# Minibinder mutants against a RimJ/RimL family N-acetyltransferase

The target is a RimJ/RimL family N-acetyltransferase from Niveibacterium, or possibly one domain of it. The site spans helices, strands and loops, mixing nonpolar surface with charged side chains.

Target sequence: MLTAPPPKLQLEPLAAHHAAPFWPHAQDAALYAYVPIEQPESEVAVAAWFARLAAGAPAALQEEWLNWAVVLPTEDAVAGIVQATVVPDGEAELAYLIAPAFWQRGIGYHAVRMMIDWLWRERAVTTLRAVADTRNLRSQQLLERLGFVLAGEVPSSIRGEPSIDRVYAGHVRGVQRVA

Starting 70-residue binder: MNILEVIKKFYRKAYRSYNYNFDDMFSQILKKAKTEEQKEFIRKMMKKLKNEELTPFEVLAELLDWFRKQ

Folding the sequences together gives this model.
Amino acid sequence: MLTAPPPKLQLEPLAAHHAAPFWPHAQDAALYAYVPIEQPESEVAVAAWFARLAAGAPAALQEEWLNWAVVLPTEDAVAGIVQATVVPDGEAELAYLIAPAFWQRGIGYHAVRMMIDWLWRERAVTTLRAVADTRNLRSQQLLERLGFVLAGEVPSSIRGEPSIDRVYAGHVRGVQRVA
Amino acid sequence: MNILEVIKKFYRKAYRSYNYNFDDMFSQILKKAKTEEQKEFIRKMMKKLKNEELTPFEVLAELLDWFRKQ
Repeated sequence: MLTAPPPKLQLEPLAAHHAAPFWPHAQDAALYAYVPIEQPESEVAVAAWFARLAAGAPAALQEEWLNWAVVLPTEDAVAGIVQATVVPDGEAELAYLIAPAFWQRGIGYHAVRMMIDWLWRERAVTTLRAVADTRNLRSQQLLERLGFVLAGEVPSSIRGEPSIDRVYAGHVRGVQRVA
Repeated sequence: MNILEVIKKFYRKAYRSYNYNFDDMFSQILKKAKTEEQKEFIRKMMKKLKNEELTPFEVLAELLDWFRKQ
């Protein structure tokens, strides 16, 4: 089986200026279908959102919030964001949001894998968690390809409507290379 | 899931979202509150958010601090 070469992407610490190259792709409503995120109304709204994410976690939580822009320098584009919540005991909960224009290109997989490698090296993270709405087959398939296993389901809500989150568990050394 | 874990879950969700409705969080933690003192503190925080005396994240920080000491 032939594997495609890894996409040329960079993870940059998230900042307000990433809003401009992301905004053209942030307008696709499919991006928000299965996540509890309201679609931003403008590039300025995206910039404010990214600035808030960049500010990190309040001290009261005793955890670290990390956010990166997924940058495609040859396309002058930001494809989305990848996120981690690092708690004591070497655990992290992962999240990601990749615009539909960049689906089916391996970008989400490689961005999350780059983040996982960074978390192991720079934060001694060994265990991982992620959640995906039961209807979000793309996200579930990405997690399974990364070596996560389904660990349970929990009730949730998206924009006031009932939903179900699938909870996935992973380990940094269980994350596999692209086959 | 206890009240502290519910508050943390919503804090993470709200932080990661562009715009998040905190009414769901307040409803859930009110249901889990075991004492009238807890309910009164939750309602006090709801009022401060409504009156813009505290920002949403300041309210979440106050809730976390108070319930962590319980």

The binder faces the target with helix 1, the following loop and helix 4. Nothing here is measured: the structures are predicted, and every outcome is inferred from them. Each mutant is made from, and compared with, the best design so far.

## Y15→W

In binder helix 1, Y15 lies against target R52 and W65 and makes a backbone hydrogen bond to R52. Tryptophan is predicted to be neutral and is not kept. It retains both neighbors and adds target A55 but loses the hydrogen bond, perhaps an even trade.

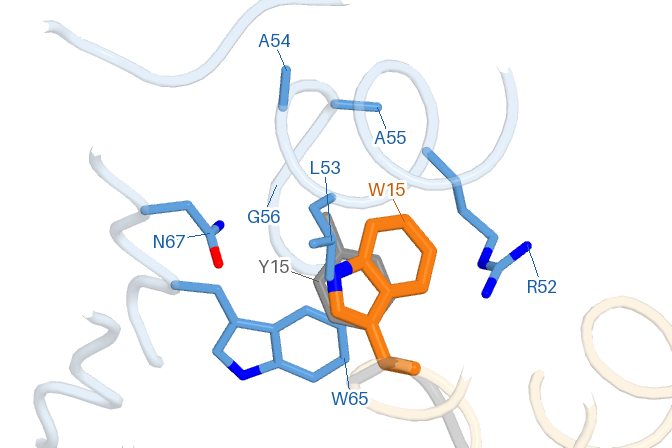
Y15→W near target R52, A55 and W65, with the old side chain gray, the new one orange and target residues blue. The close-ups each come from a single predicted structure, whose polar contacts are dashed; the text follows the consensus of the predictions, so the two can differ.

## R16→Q + S17→E

Binder R16, ending helix 1, hydrogen-bonds to target W49 and T85, and loop residue S17 to target R52 and the P36 backbone. The mutant ranks about the same and is set aside. Its placement on the target is too uncertain for contacts to explain why.

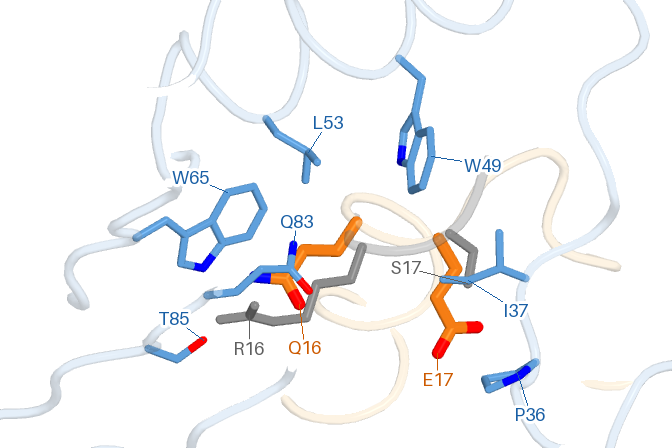
R16→Q + S17→E near target P36, W49 and T85.

## Y11→F + Y18→P

Y11 in helix 1 rests on target P58 and L61, and Y18 in the loop on target E38, P40, A45 and W49. The pair is expected to enhance affinity greatly and is carried forward. The binder shifts, with P18 settling against target I37, P40 and W49 while F11 only grazes its old partners. Proline may stiffen the loop in a suitable shape, though this mutant cannot separate the two mutations.

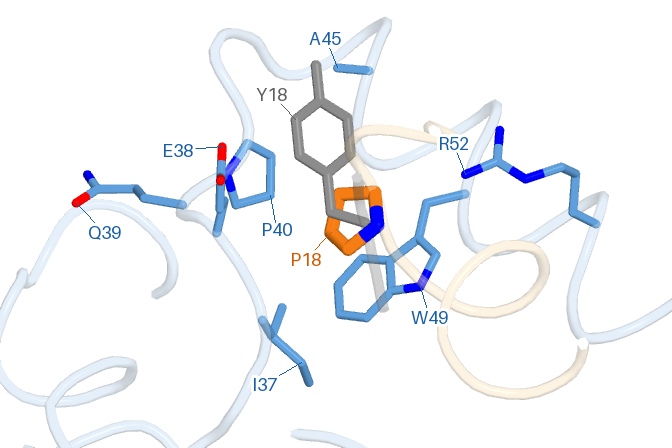
Y18→P beside target I37, P40 and W49.

## N19→Y

Binder loop residue N19 leans on target E38. With tyrosine here, the design ranks lower. The ring still meets E38, and hydrogen bonds appear elsewhere, so the contacts offer no clear explanation.

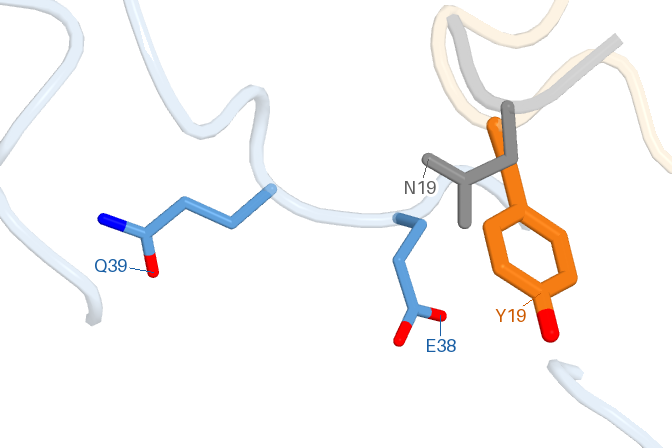
N19→Y beside target E38 and Q39.

## F11→Y + P18→F

Binder F11 skims target P58 and L61, while P18 sits against target I37, P40 and W49. The double mutation is predicted to be strongly deleterious. No reliable binding arrangement emerges. Losing proline's rigidity is a plausible cause, but position 11 may contribute.

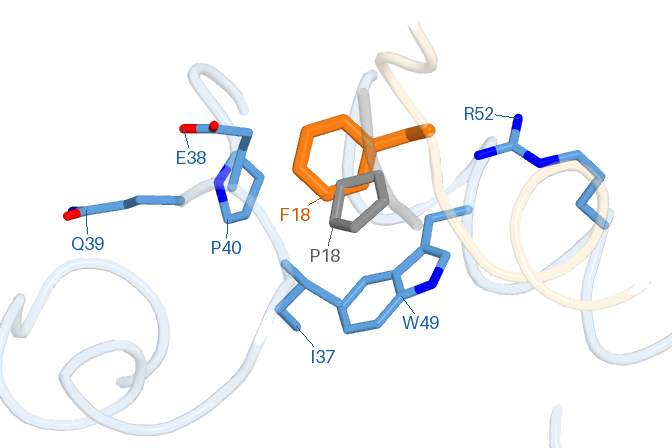
P18→F near target I37, P40 and W49.

## R12→V

From helix 1, R12 forms a salt bridge with target E63. Valine is expected to hurt. It touches target W65 but cannot pair with a carboxylate, and binder R16 also loses its hydrogen bond to target T85. The nonpolar contact apparently does not repay these losses.

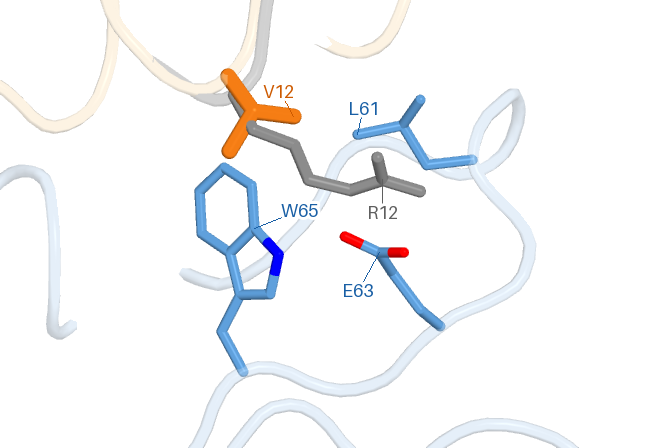
R12→V near target E63 and W65.

## K8→L + P18→I

K8 in helix 1 contacts target L61, and binder P18 occupies the target's I37, P40 and W49 patch. This mutant ranks lower. Isoleucine keeps proline's neighbors, whereas L8 finds no lasting partner and helix 4 loses packing against target P58 and A60. Either the lost packing or a looser loop could be responsible.

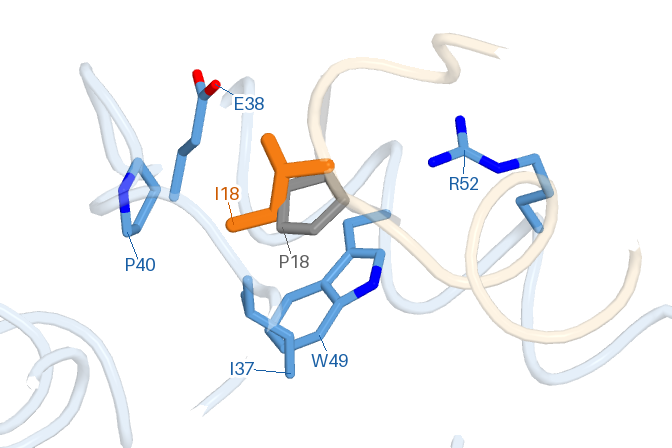
P18→I against target I37, P40 and W49.

## Y20→M

Y20, in the binder loop, lies against target R52. Methionine is predicted to be beneficial and is kept. It preserves that contact, while binder K9 gains a hydrogen bond to target S156 and a salt bridge with D165, and binder F10 reaches target S157. A slimmer, flexible side chain may let helix 1 seat better.

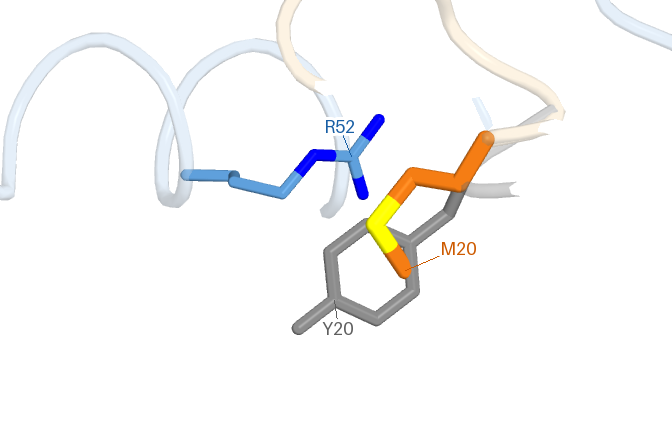
Y20→M beside target R52.

## Y15→V + F57→L

Binder Y15 engages target R52 and W65, and F57 in helix 4 covers target A57 and P58. Together the mutations are expected to reduce affinity sharply. V15 touches target P58 and W65 but gives up R52, L57 has no consistent contact, and binder K9 loses its polar links. Both replacements may be too short, though their shares of the loss are unknown.

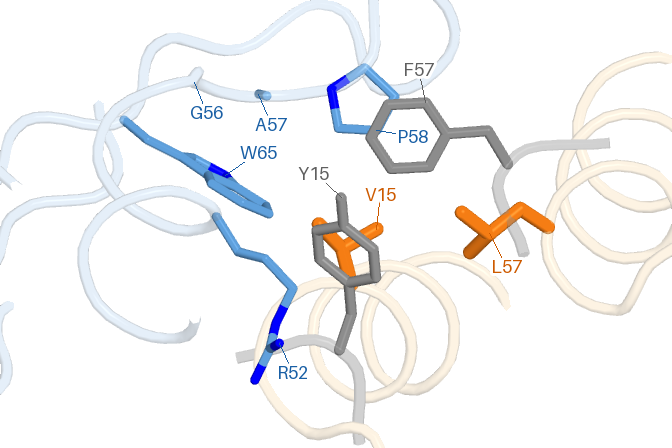
Y15→V + F57→L around target R52, P58 and W65.

## A61→S

In helix 4, A61 just brushes target A60. Serine leaves the ranking essentially unchanged and is not adopted. Its contact is equally faint, suggesting a peripheral position where either small side chain fits.

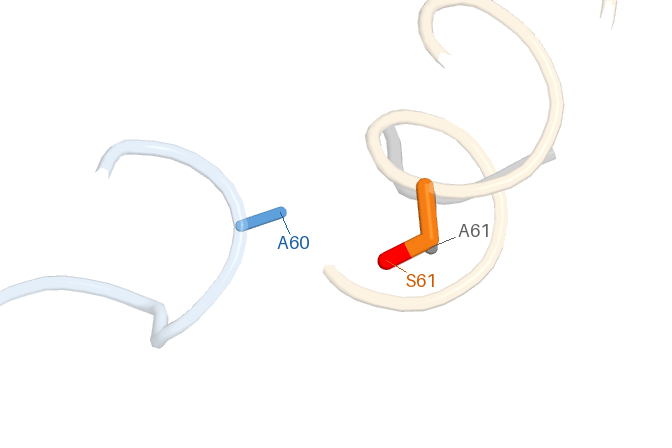
A61→S near target A60.

## R12→V + K13→A

Binder R12 pairs with target E63, while its neighbor K13 touches target P36 and hydrogen-bonds to S156 and the S157 backbone. The combination is predicted to be deleterious. V12 meets target W65 and A13 keeps P36, but those polar interactions vanish. Since R12→V already ranks lower in an earlier background, the cost of K13→A is unclear.

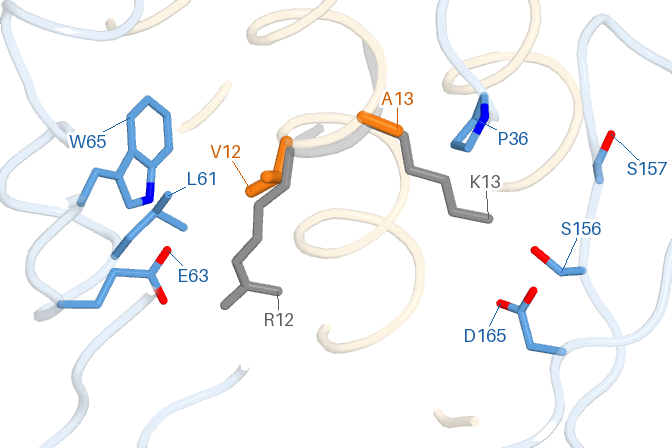
R12→V + K13→A near target P36, E63, W65 and S156.

## F57→Y + L60→R

On helix 4, F57 meets target A57 and P58, and L60 nestles among target P58, A60 and L61. The mutant ranks far lower. Y57 retains P58, but R60 makes only glancing contact with L61. A charge probably suits this nonpolar patch poorly, although the tyrosine's effect is not isolated.

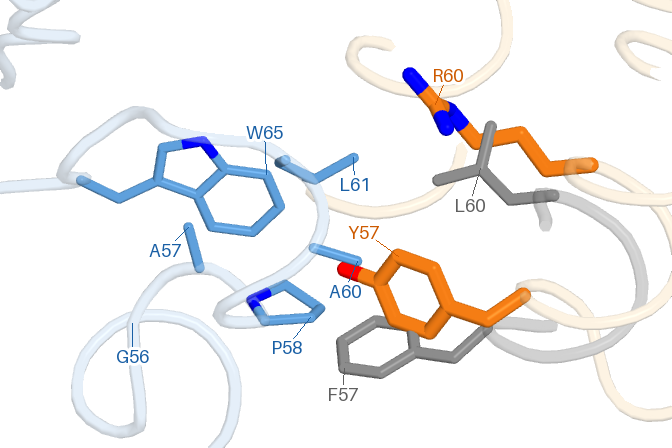
F57→Y + L60→R near target P58, A60 and L61.

## R16→Q

Binder R16 now lies along target L53 and W65, pairs with E63, and hydrogen-bonds to T85 and, through its backbone, to W49. Glutamine is expected to reduce affinity. The packing and backbone bond survive, but the links to E63 and T85 do not, suggesting that arginine's reach and charge matter.

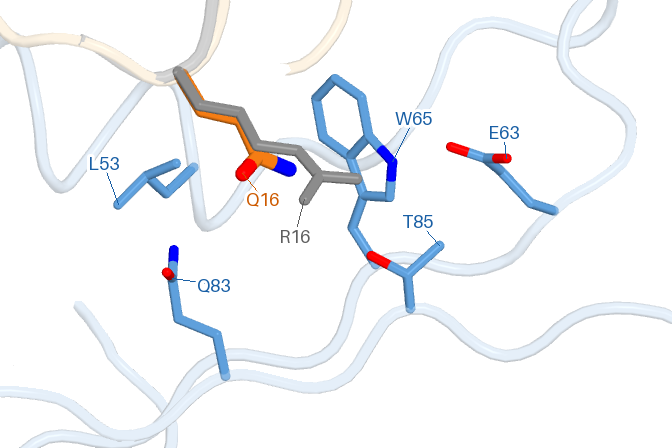
R16→Q among target L53, E63, W65 and T85.

## P18→Y

Binder P18 fits against target I37, P40 and W49, with a backbone hydrogen bond to R52. Restoring the starting tyrosine is expected to hurt. It exchanges target I37 for A45, and binder K9 loses its salt bridge with target D165. This single mutation supports a contribution from proline itself, possibly through compact fit and backbone restraint.

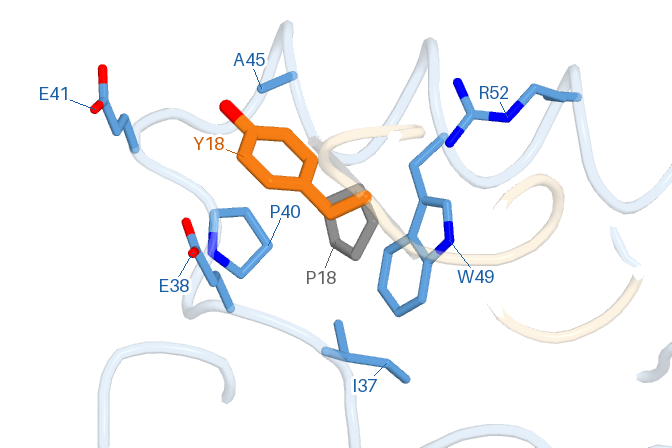
P18→Y near target I37, P40, A45 and W49.

## K9→Y + P18→T

K9 in helix 1 bonds to target S156 and D165, while binder P18 contacts target I37, P40, W49 and R52. Replacing both is predicted to be highly deleterious. The complex cannot be modelled with confidence, so lost charge pairing and a more flexible loop are only possible explanations.

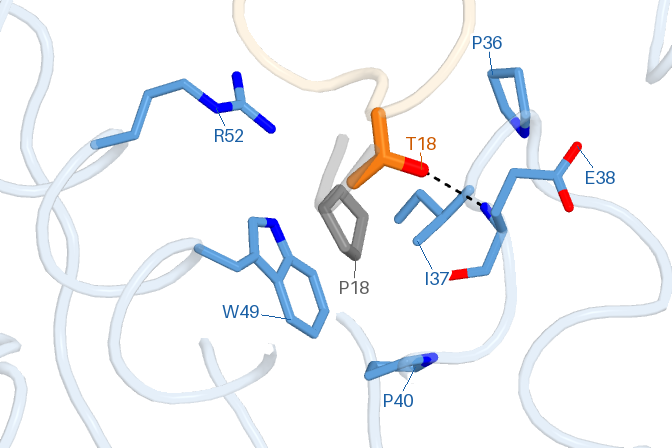
P18→T near target I37, P40 and W49.

## F57→E

The ring of binder F57 rests on target A57 and P58. Glutamate is expected to help, and it joins the best design so far. E57 still touches P58, which binder F11 and Y15 now also pack against. Removing the ring may make room for helix 1; no salt bridge to E57 accounts for the gain.

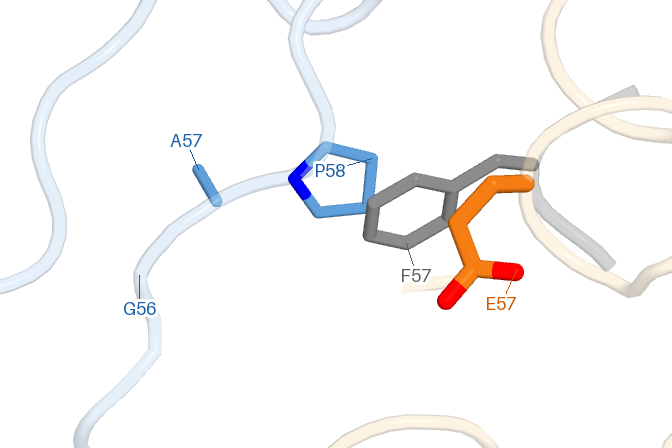
F57→E beside target G56, A57 and P58.

## N19→G + W66→F

Binder N19 touches and hydrogen-bonds to target E38, while W66 in helix 4 has no persistent target contact. The pair is predicted to be neutral and is not kept. G19 scarcely reaches E38, and F66 also lacks a partner. Binder P18 gains contact with E38 but loses its bond to target R52. The asparagine's hydrogen bond seems dispensable in this combination.

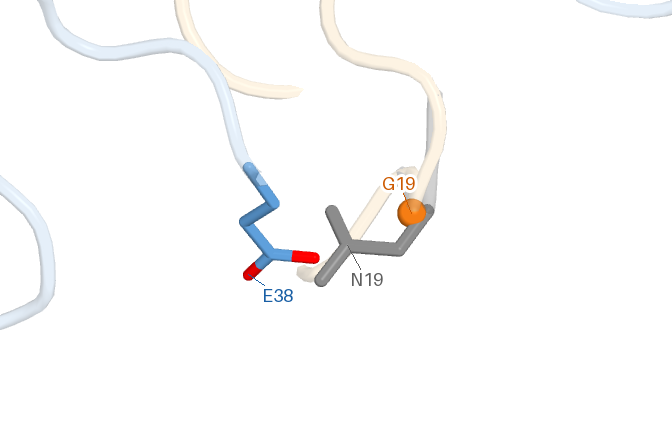
N19→G beside target E38.

## What the target wants from a binder

The best design overall carries Y11→F + Y18→P + Y20→M + F57→E. It ranks far higher than the start, and its interface is predicted with confidence.

Final sequence: MNILEVIKKFFRKAYRSPNMNFDDMFSQILKKAKTEEQKEFIRKMMKKLKNEELTPEEVLAELLDWFRKQ

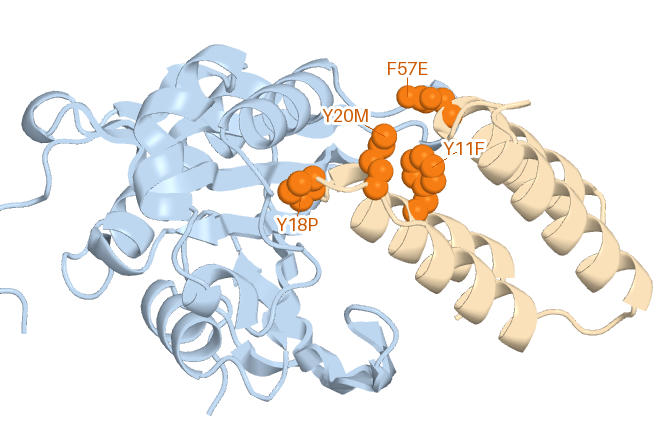
The final complex, with the target pale blue, the binder pale orange and side chains that differ from the start as orange spheres.

The predictions favor long, positive side chains on binder helix 1. The clearest cases are R12, paired with target E63, and R16, reaching across target L53 and W65 to T85. Binder K9 and K13 engage target S156 and D165, though they are replaced only in double mutants. Binder position 15 appears to suit an aromatic ring, tyrosine or tryptophan, against target R52 and W65.

In the binder loop, the predictions favor proline at 18 against target I37, P40 and W49, and methionine over tyrosine at 20 beside target R52. On helix 4 they prefer glutamate to phenylalanine at 57 and, less certainly, favor leucine at 60 on the target's P58, A60 and L61 patch.

They disfavor shortening either arginine to the neutral residues tried, replacing P18, or putting tyrosine at 19. Valine at 15 and arginine at 60 also look best avoided, although each is seen only alongside a mutation at 57.